Scientist: What surface of the target does this binder cover?

Colleague: Mainly a set of strands and their adjoining loops, with exposed aromatic side chains and lysines. The target is a CS domain-containing protein from Lichtheimia. Every structure and outcome here is a computed prediction, not a measurement.

Scientist: The target sequence is: MSIRPSDDLQADIAELESLIAMTTRPTILQTLEKLRNSLHEQQQQNMSSSIRNTIQRSKAKAHTVYITTGYGWCQTKDTVIIYLTVKNASKLSPGQYTMDVQRRSIQLDIMDHEGANYNFRISQLNGQVIPEKSKIKLKDSKLIIYLYKENHGREWNDIRLKTTRDVYDELQRAEGKGATPPPTPTTSMDLYCMG

The starting minibinder, of 92 residues, is: SDEVPANFQFALPPGQSDSQVTPAQLLEQAVMKIELRGGENVSDEREFDRLFDEFMRRQRRRVRRLGFAEEGNRERLRERARMMLDERRRRQ

Co-folded model of the target and the binder:
């Protein structure tokens, strides 16, 4: 009876990854990594059971890596630049990927790249962009996306549009987390590139 | 040209603030930034150490909050990042 929600398993994996990051004893680290592999196997087993029930509806999503965090970005007055870590991106053929840029959104889909599909999506960009000026560069260890701002000189304080709810949630989490005062504003507004 | 700047920002999940970054996220960000900025040069231990120290310096508030300013924890994070980068490079 595998009724345990995938959210619980995902939370367990996230906690384990944090512990692994802090562990230096080789024998303990080895044990934690074995546990991580076991939890990943359990996650794959749960997905296999679900696939048996839904194999004809969304089989393509079973092997998709969703890039929701762990990417970088910077901006200039005119551009927003996004850096994705994708191994061997320079080996992608034009038919393997689709970049769909709209005035306030971007989606990049990579199909069948080294055993996985990739999805990167921002449904609400902080500002509007000019879709037809958008560019992508494929490098050996990274993928670089260039978006051109429609409103030149408007500084984005985040890559996504933050709603009033998002700002409230961030403040509540920040205030509930530590004994120290909230950080001074503005560091997320440091928007220069070293180049 | 296409060099990744030292001061680029990391995207966080919706609704997550800087104060909620976990140790695992910090580790992933360190590895990503070192890999993106260093390319082939990260095999040189001196260059890896330079990039790691730069990352930690630019993340000073987060590093302190998560306990990585303490030398033992900092060195644990460095070693884990090196292991992850070495593993990624072997799979090439």
């Amino acid at each position: 009876m595998s009724i345990r929600p995938s959210d619980d398993l995902q939370a367990d994996i996230a906690e384990l990854e944090s512990l692994i990051a802090m562990t230096t004893r080789p024998t303990i680290l080895q044990t934690l990594e074995k546990l991580r592999n076991s939890l990943h196997e359990q996650q794959q087993q749960n997905m296999s059971s679900s696939i048996r029930n839904t194999i004809q509806r969304s089989k393509a999503k079973a092997h998709t890596v969703y890039i929701t965090t762990g990417y970088g970005w910077c901006q200039t007055k005119d551009t927003v630049i996004i850096y994705l870590t994708v191994k061997n991106a320079s080996k992608l053929s034009p038919g393997q990927y689709t970049m769909d840029v709209q005035r306030r959104s971007i989606q990049l889909d990579i199909m069948d790249h080294e055993g996985a599909n990739y999805n990167f999506r921002i449904s609400q960009l902080n500002g509007q962009v000019i879709p037809e000026k958008s560019k992508i560069k494929l490098k050996d260890s990274k993928l670089i996306i260039y978006l051109y701002k429609e409103n030149h000189g408007r500084e984005w304080n985040d890559i996504r549009l933050k709603t009033t709810r998002d700002v409230y949630d961030e403040l509540q989490r920040a205030e509930g987390k530590g004994a120290t005062p909230p950080p001074t504003p503005t560091t997320s507004m440091d928007l220069y590139c070293m180049g | 040209s296409d060099e990744v700047p030292a001061n680029f920002q990391f995207a966080l999940p919706p609704g997550q603030s800087d104060s909620q970054v976990t140790p695992a996220q910090l580790l992933e960000q360190a590895v990503m930034k070192i890999e993106l900025r260093g390319g082939e040069n990260v095999s040189d231990e001196r260059e890896f150490d330079r990039l790691f120290d730069e990352f930690m310096r630019r993340q000073r508030r987060r590093v302190r909050r998560l306990g990585f300013a303490e030398e033992g924890n900092r060195e644990r994070l460095r070693e884990r990042a090196r292991m992850m980068l070495d593993e990624r490079r072997r799979r090439q």

Each step mutates the parent, the best design so far. What does Met32Leu/Arg58Gln do?

Colleague: It is expected to enhance affinity, and it becomes the parent. In the binder's first helix, Leu32 rests against target Gly70 and Tyr71, as methionine does. Position 58, in the second helix, has no stable target contact either way. The pose shifts, bringing binder Leu36 against target Tyr83 and binder Glu40 near the like-charged target Asp140. The less flexible leucine may help, but neither mutation is isolated.

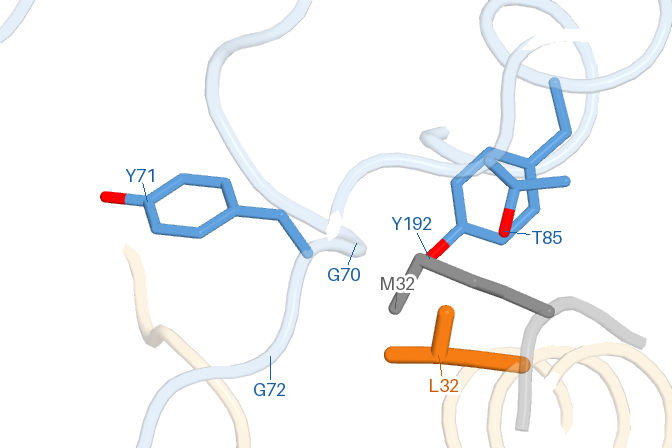
Met32Leu beside target Gly70 and Tyr71, with the old side chain gray, the new one orange and target residues blue. Each close-up shows one of several predicted models, with close polar atoms joined by dashes; only those that persist from model to model count as bonds in the text.

Scientist: What about Phe8Val?

Colleague: This mutation is expected to enhance affinity greatly, and it is carried forward. In the binder's N-terminal loop, Phe8 touches target Gly72, whereas Val8 also meets Trp73 and Tyr83. As the binder repositions, its Asp2 reaches target Ile144 and its Phe10 reaches Gly72, though its Ala11 loses a backbone hydrogen bond with Tyr71 and its Leu36 leaves Lys142. A compact, branched hydrophobic side chain probably fits this strand better than a ring.

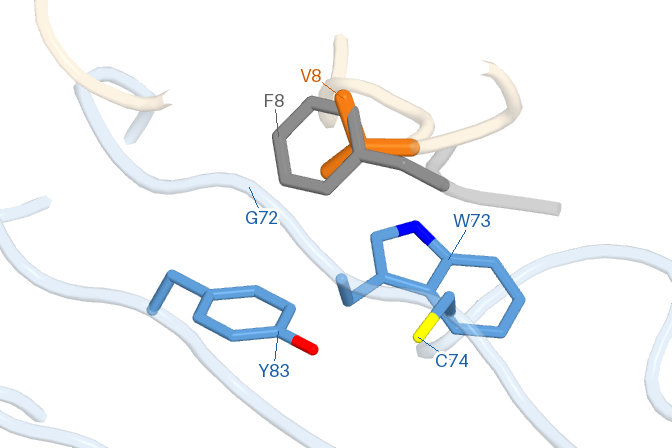
Phe8Val with target Gly72, Trp73, Cys74 and Tyr83.

Scientist: And Ser1Phe/Gln92Tyr, at the binder's two ends?

Colleague: The pair is expected to reduce affinity, so the parent stays. Binder position 1 goes from grazing target Tyr146 to grazing Lys137, while position 92 remains against target Lys87. Binder Asp2 loses its contact with target Ile144. The rings seem to add hydrophobic surface with little opportunity to bury it.

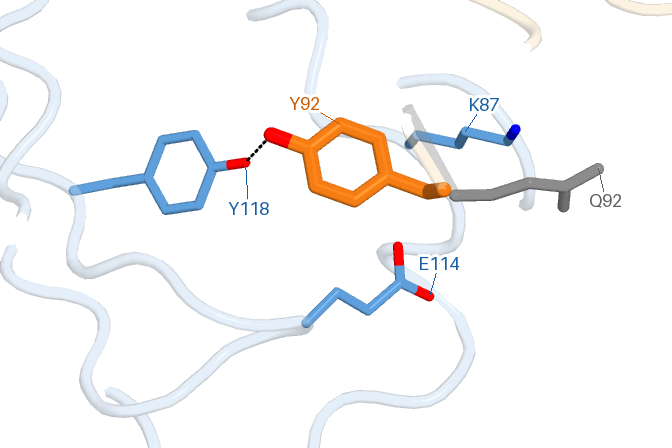
Gln92Tyr near target Lys87, Glu114 and Tyr118, with the old binder overlaid on the new pose.

Scientist: How does Val4Ile fare?

Colleague: A large reduction in affinity is expected. Either loop residue lies against target Tyr83 and Lys142, but the pose changes. Binder Phe10 gains contact with target Tyr71, and binder Ala11 forms backbone hydrogen bonds with Gly70 and Tyr71. Meanwhile binder Asp2 loses target Ile144 and its hydrogen bond to Tyr146, and binder Gln20 leaves target Arg173. The extra carbon may push the start of the loop out of place.

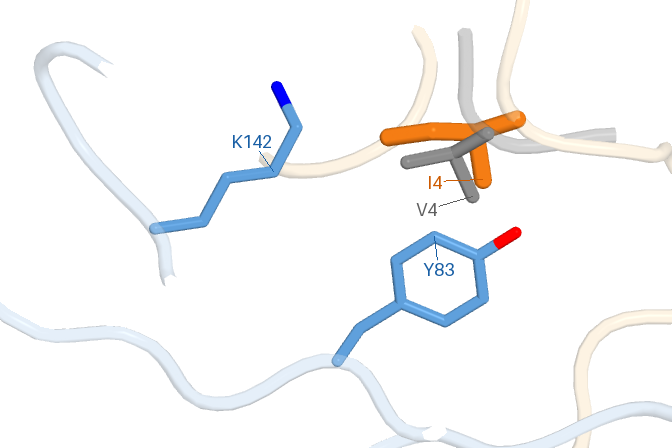
Val4Ile beside target Tyr83 and Lys142.

Scientist: What happens with Val8His/Pro14Glu?

Colleague: It is expected to reduce affinity sharply. In the parent's loop, Val8 meets target Gly72, Trp73 and Tyr83, and Pro14 lies against target Arg160. The variant cannot be placed reliably, so its contacts are unknown. A polar ring at 8 or the loss of proline's rigidity could be responsible.

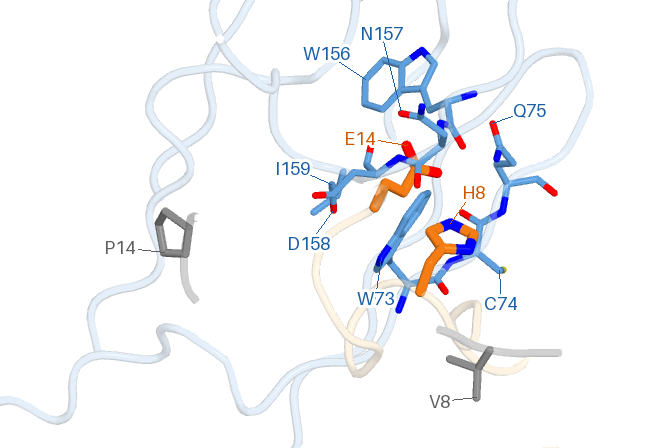
Val8His/Pro14Glu overlaid on the parent's pose, near target Trp73, Gln75, Trp156 and Asp158.

Scientist: Suppose the mutations are Leu36Ile/Arg91Lys.

Colleague: Expected affinity is greatly reduced. Binder Leu36, in the first helix, spans target Tyr83 and Thr85, but Ile36 keeps only Tyr83. Binder Asp2 also loses target Ile144, and binder Leu32 loses target Tyr71. Position 91, in the third helix, has no lasting target contact with either residue. Branching close to the backbone may fit poorly at 36, though that mutation is not tested alone.

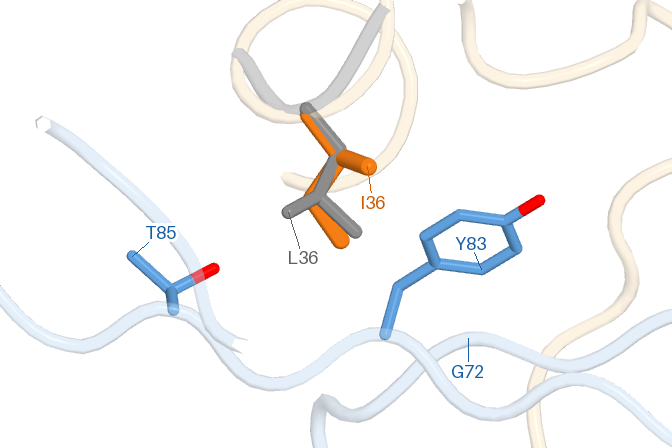
Leu36Ile with target Gly72, Tyr83 and Thr85, the old binder overlaid on the new pose.

Scientist: What does Asp2Glu/Pro5Met give?

Colleague: This step is expected to reduce affinity substantially. The parent's Asp2 forms salt bridges with target Lys137 and Lys139, touches Ile144 and hydrogen-bonds to Tyr146. Its Pro5 sits against target Cys74 and Tyr83. No trustworthy pose emerges for the variant, but longer, more flexible residues might unsettle this part of the loop.

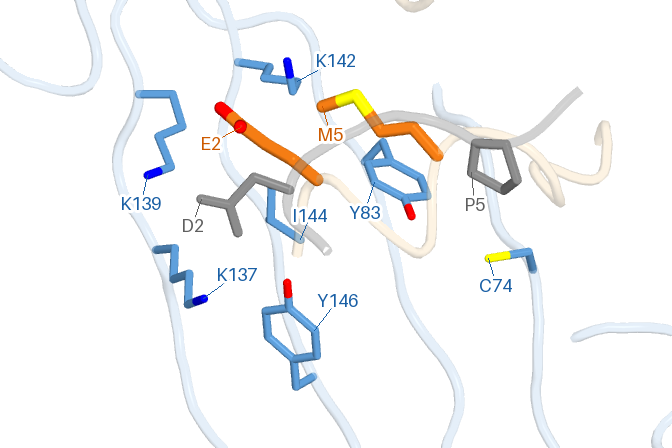
Asp2Glu/Pro5Met overlaid on the parent's pose, with target Cys74, Tyr83, Lys137 and Lys139.

Scientist: And Val8Tyr/Gln9Ser?

Colleague: These mutations are expected to reduce affinity by a wide margin. In the parent, Val8 nestles against target Gly72, Trp73 and Tyr83, while binder Gln9 lies against Trp73 and pairs with its backbone. The new contacts are too uncertain to describe. Tyrosine restores a large ring at 8, which plausibly fits badly, but serine may contribute.

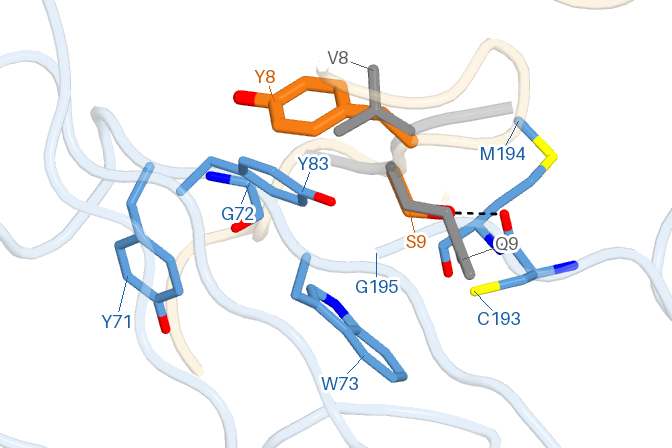
Val8Tyr/Gln9Ser with target Tyr71, Gly72, Trp73 and Tyr83.

Scientist: What about Gln9Glu alone?

Colleague: It is expected to reduce affinity. Binder Glu9 retains both the packing and the backbone hydrogen bond with target Trp73. Elsewhere, binder Asp2 loses its hydrogen bond to target Tyr146, and binder Gln20 and Leu36 leave target Arg173 and Thr85, respectively. The added charge may be unwelcome, although the local contacts do not explain why.

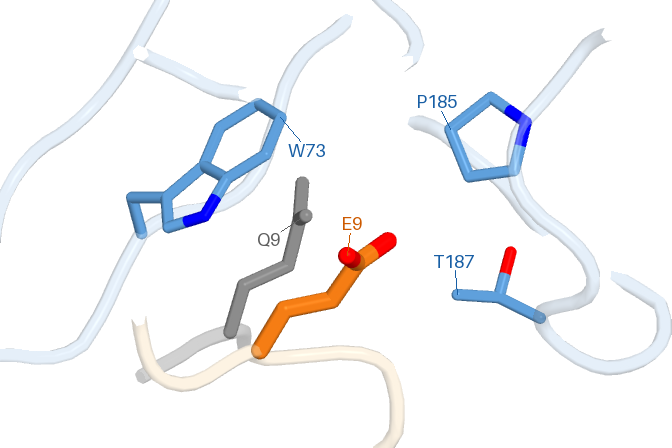
Gln9Glu near target Trp73, Pro185 and Thr187, with the old binder overlaid on the new pose.

Scientist: How do Asp2Glu/Val4Ile behave together?

Colleague: They are expected to reduce affinity strongly. Binder Glu2 keeps the salt bridge with target Lys137 and still touches Lys139, but loses the Lys139 salt bridge and its contacts with Ile144 and Tyr146. Binder Ile4 stays on target Tyr83 and Lys142. The pose shifts, and binder Phe10 and Ala11 make the same gains as with Val4Ile alone, while the first helix loses contact with target Tyr71 and Thr85. Since Val4Ile is damaging by itself, glutamate's share is unclear.

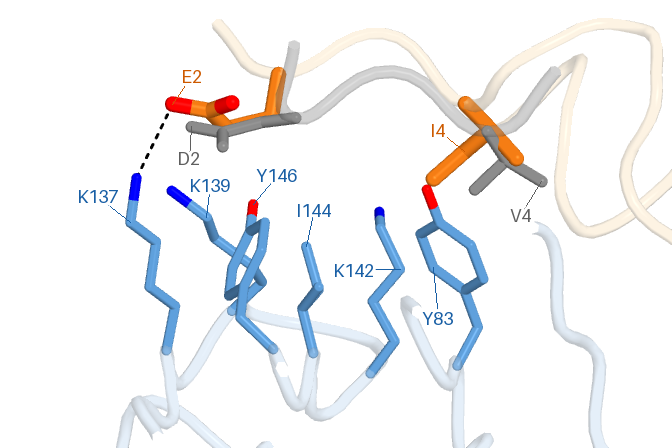
Asp2Glu/Val4Ile with target Tyr83, Lys137, Lys139, Lys142 and Tyr146.

Scientist: What is the prediction for Gln9Ile/Arg88Val?

Colleague: Affinity is expected to be much reduced. Binder Ile9 preserves the packing and backbone pairing with target Trp73. In the third helix, Arg88 brushes target Thr85, while Val88 makes no consistent contact. The binder moves, and its Arg80 gains a hydrogen bond to the backbone of target Cys193. These contacts do not account for so large a loss.

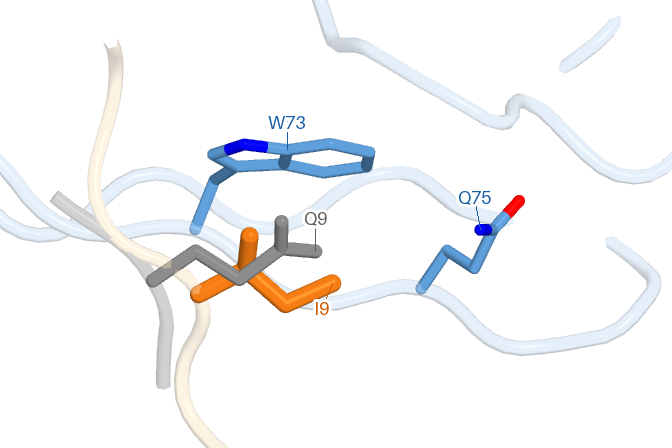
Gln9Ile beside target Trp73 and Gln75.

Scientist: And for Leu12Tyr/Gln20Val?

Colleague: That combination is expected to reduce affinity severely. In the parent's loop, Leu12 lightly touches target Thr69 and Gln20 rests on target Arg173. The variant has no dependable pose, so added bulk at 12 and a shorter, nonpolar residue at 20 are only possible explanations.

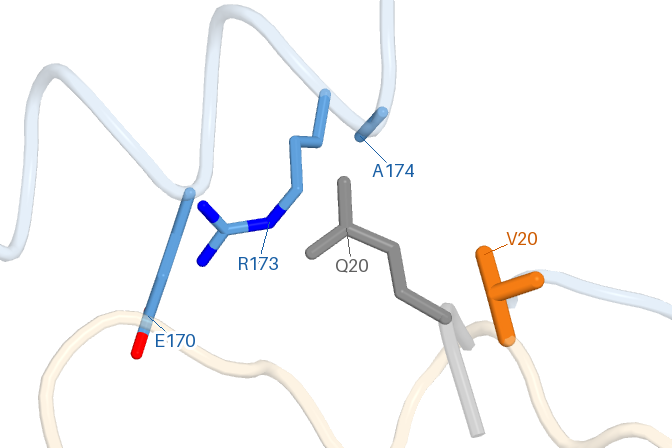
Gln20Val with target Glu170, Arg173 and Ala174.

Scientist: Where does Val8Thr/Leu36Gln lead?

Colleague: To a steep expected reduction in affinity. The parent's Val8 covers target Gly72, Trp73 and Tyr83, and its Leu36 covers target Tyr83 and Thr85. The variant's placement is uncertain. Threonine resembles valine in shape, but both mutations put polar groups where hydrocarbon meets aromatic rings, a likely cost.

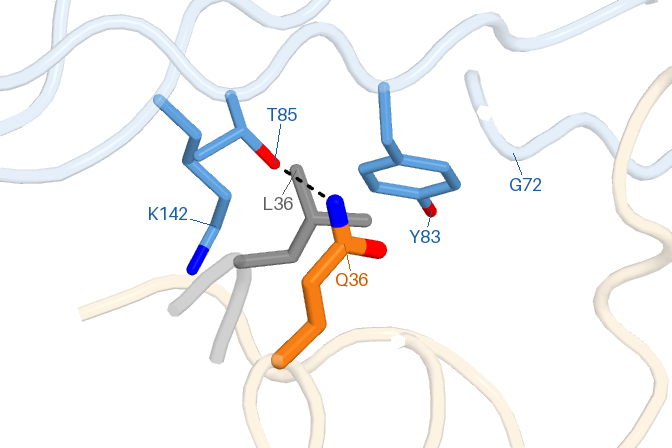
Leu36Gln with target Gly72, Tyr83, Thr85 and Lys142.

Scientist: What does Lys33Phe/Glu35Asp do?

Colleague: It is expected to enhance affinity, and both first-helix mutations join the parent. Binder position 33 has no persistent target contact before or after, and Asp35 lies against target Thr85, as glutamate does. Binder Gln92 gains a hydrogen bond to the Thr85 backbone. The benefit may be indirect, through how the helices settle, and cannot be assigned to either mutation.

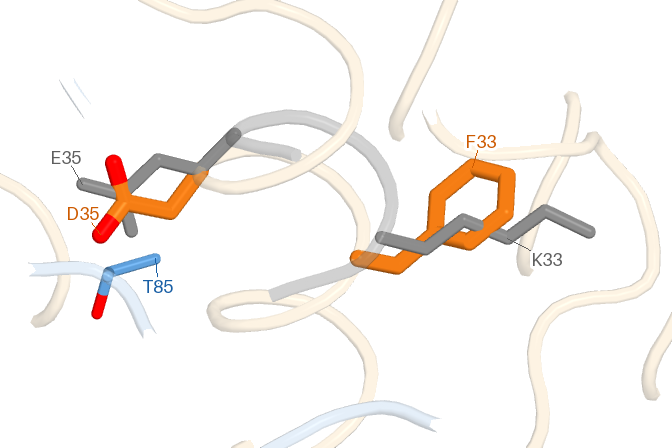
Lys33Phe/Glu35Asp with target Thr85.

Scientist: How about Val8Pro/Pro14Leu?

Colleague: This pair is expected to reduce affinity. In the current parent, Val8 sits against target Gly72 and Trp73, whereas Pro8 only skims Trp73. Binder Leu14 keeps proline's contact with target Arg160. As the pose changes, binder Asp2 settles against target Lys137, and binder Gln92 loses its bond to the target Thr85 backbone. Poorer packing at 8 is a plausible cause, though Leu14 may contribute.

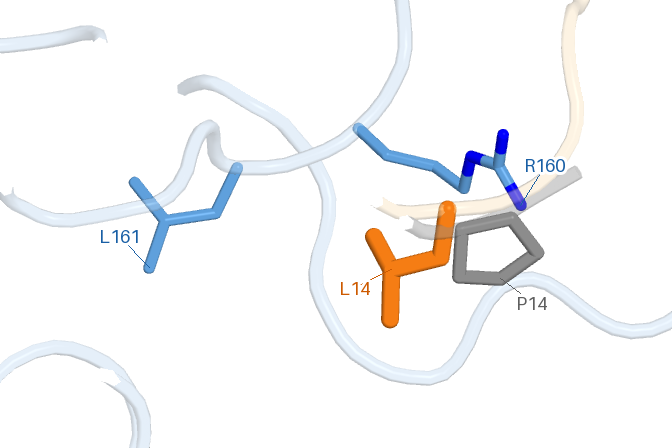
Pro14Leu beside target Arg160 and Leu161.

Scientist: Which design is best overall?

Colleague: The one carrying Phe8Val/Met32Leu/Lys33Phe/Glu35Asp/Arg58Gln. Together these are expected to enhance affinity greatly over the start, and the interface is predicted with confidence. Its sequence is: SDEVPANVQFALPPGQSDSQVTPAQLLEQAVLFIDLRGGENVSDEREFDRLFDEFMRQQRRRVRRLGFAEEGNRERLRERARMMLDERRRRQ

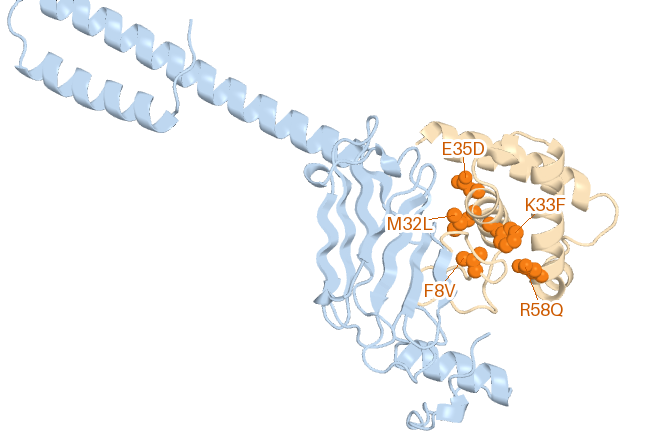
The final complex, with the target pale blue, the binder pale orange and side chains that differ from the start as orange spheres.

Scientist: So what does this target want from a binder?

Colleague: The predictions favor a loop of compact side chains laid along the strands. Binder Asp2 supplies a short acid for target Lys137, Lys139 and Tyr146. Small hydrophobic residues at binder positions 4, 5 and 8 cover target Tyr83 and the strand around Trp73, while a neutral Gln9 pairs with the Trp73 backbone. From the binder's first helix, leucines at 32 and 36 cover target Tyr71, Tyr83 and Thr85, and the polar binder residues Arg88 and Gln92 hydrogen-bond to Thr85.

The predictions most clearly disfavor phenylalanine at 8, isoleucine at 4 and glutamate at 9, each compared in isolation. Paired mutations also suggest avoiding other rings or polar groups at 8, a longer acid at 2, and isoleucine or glutamine at 36.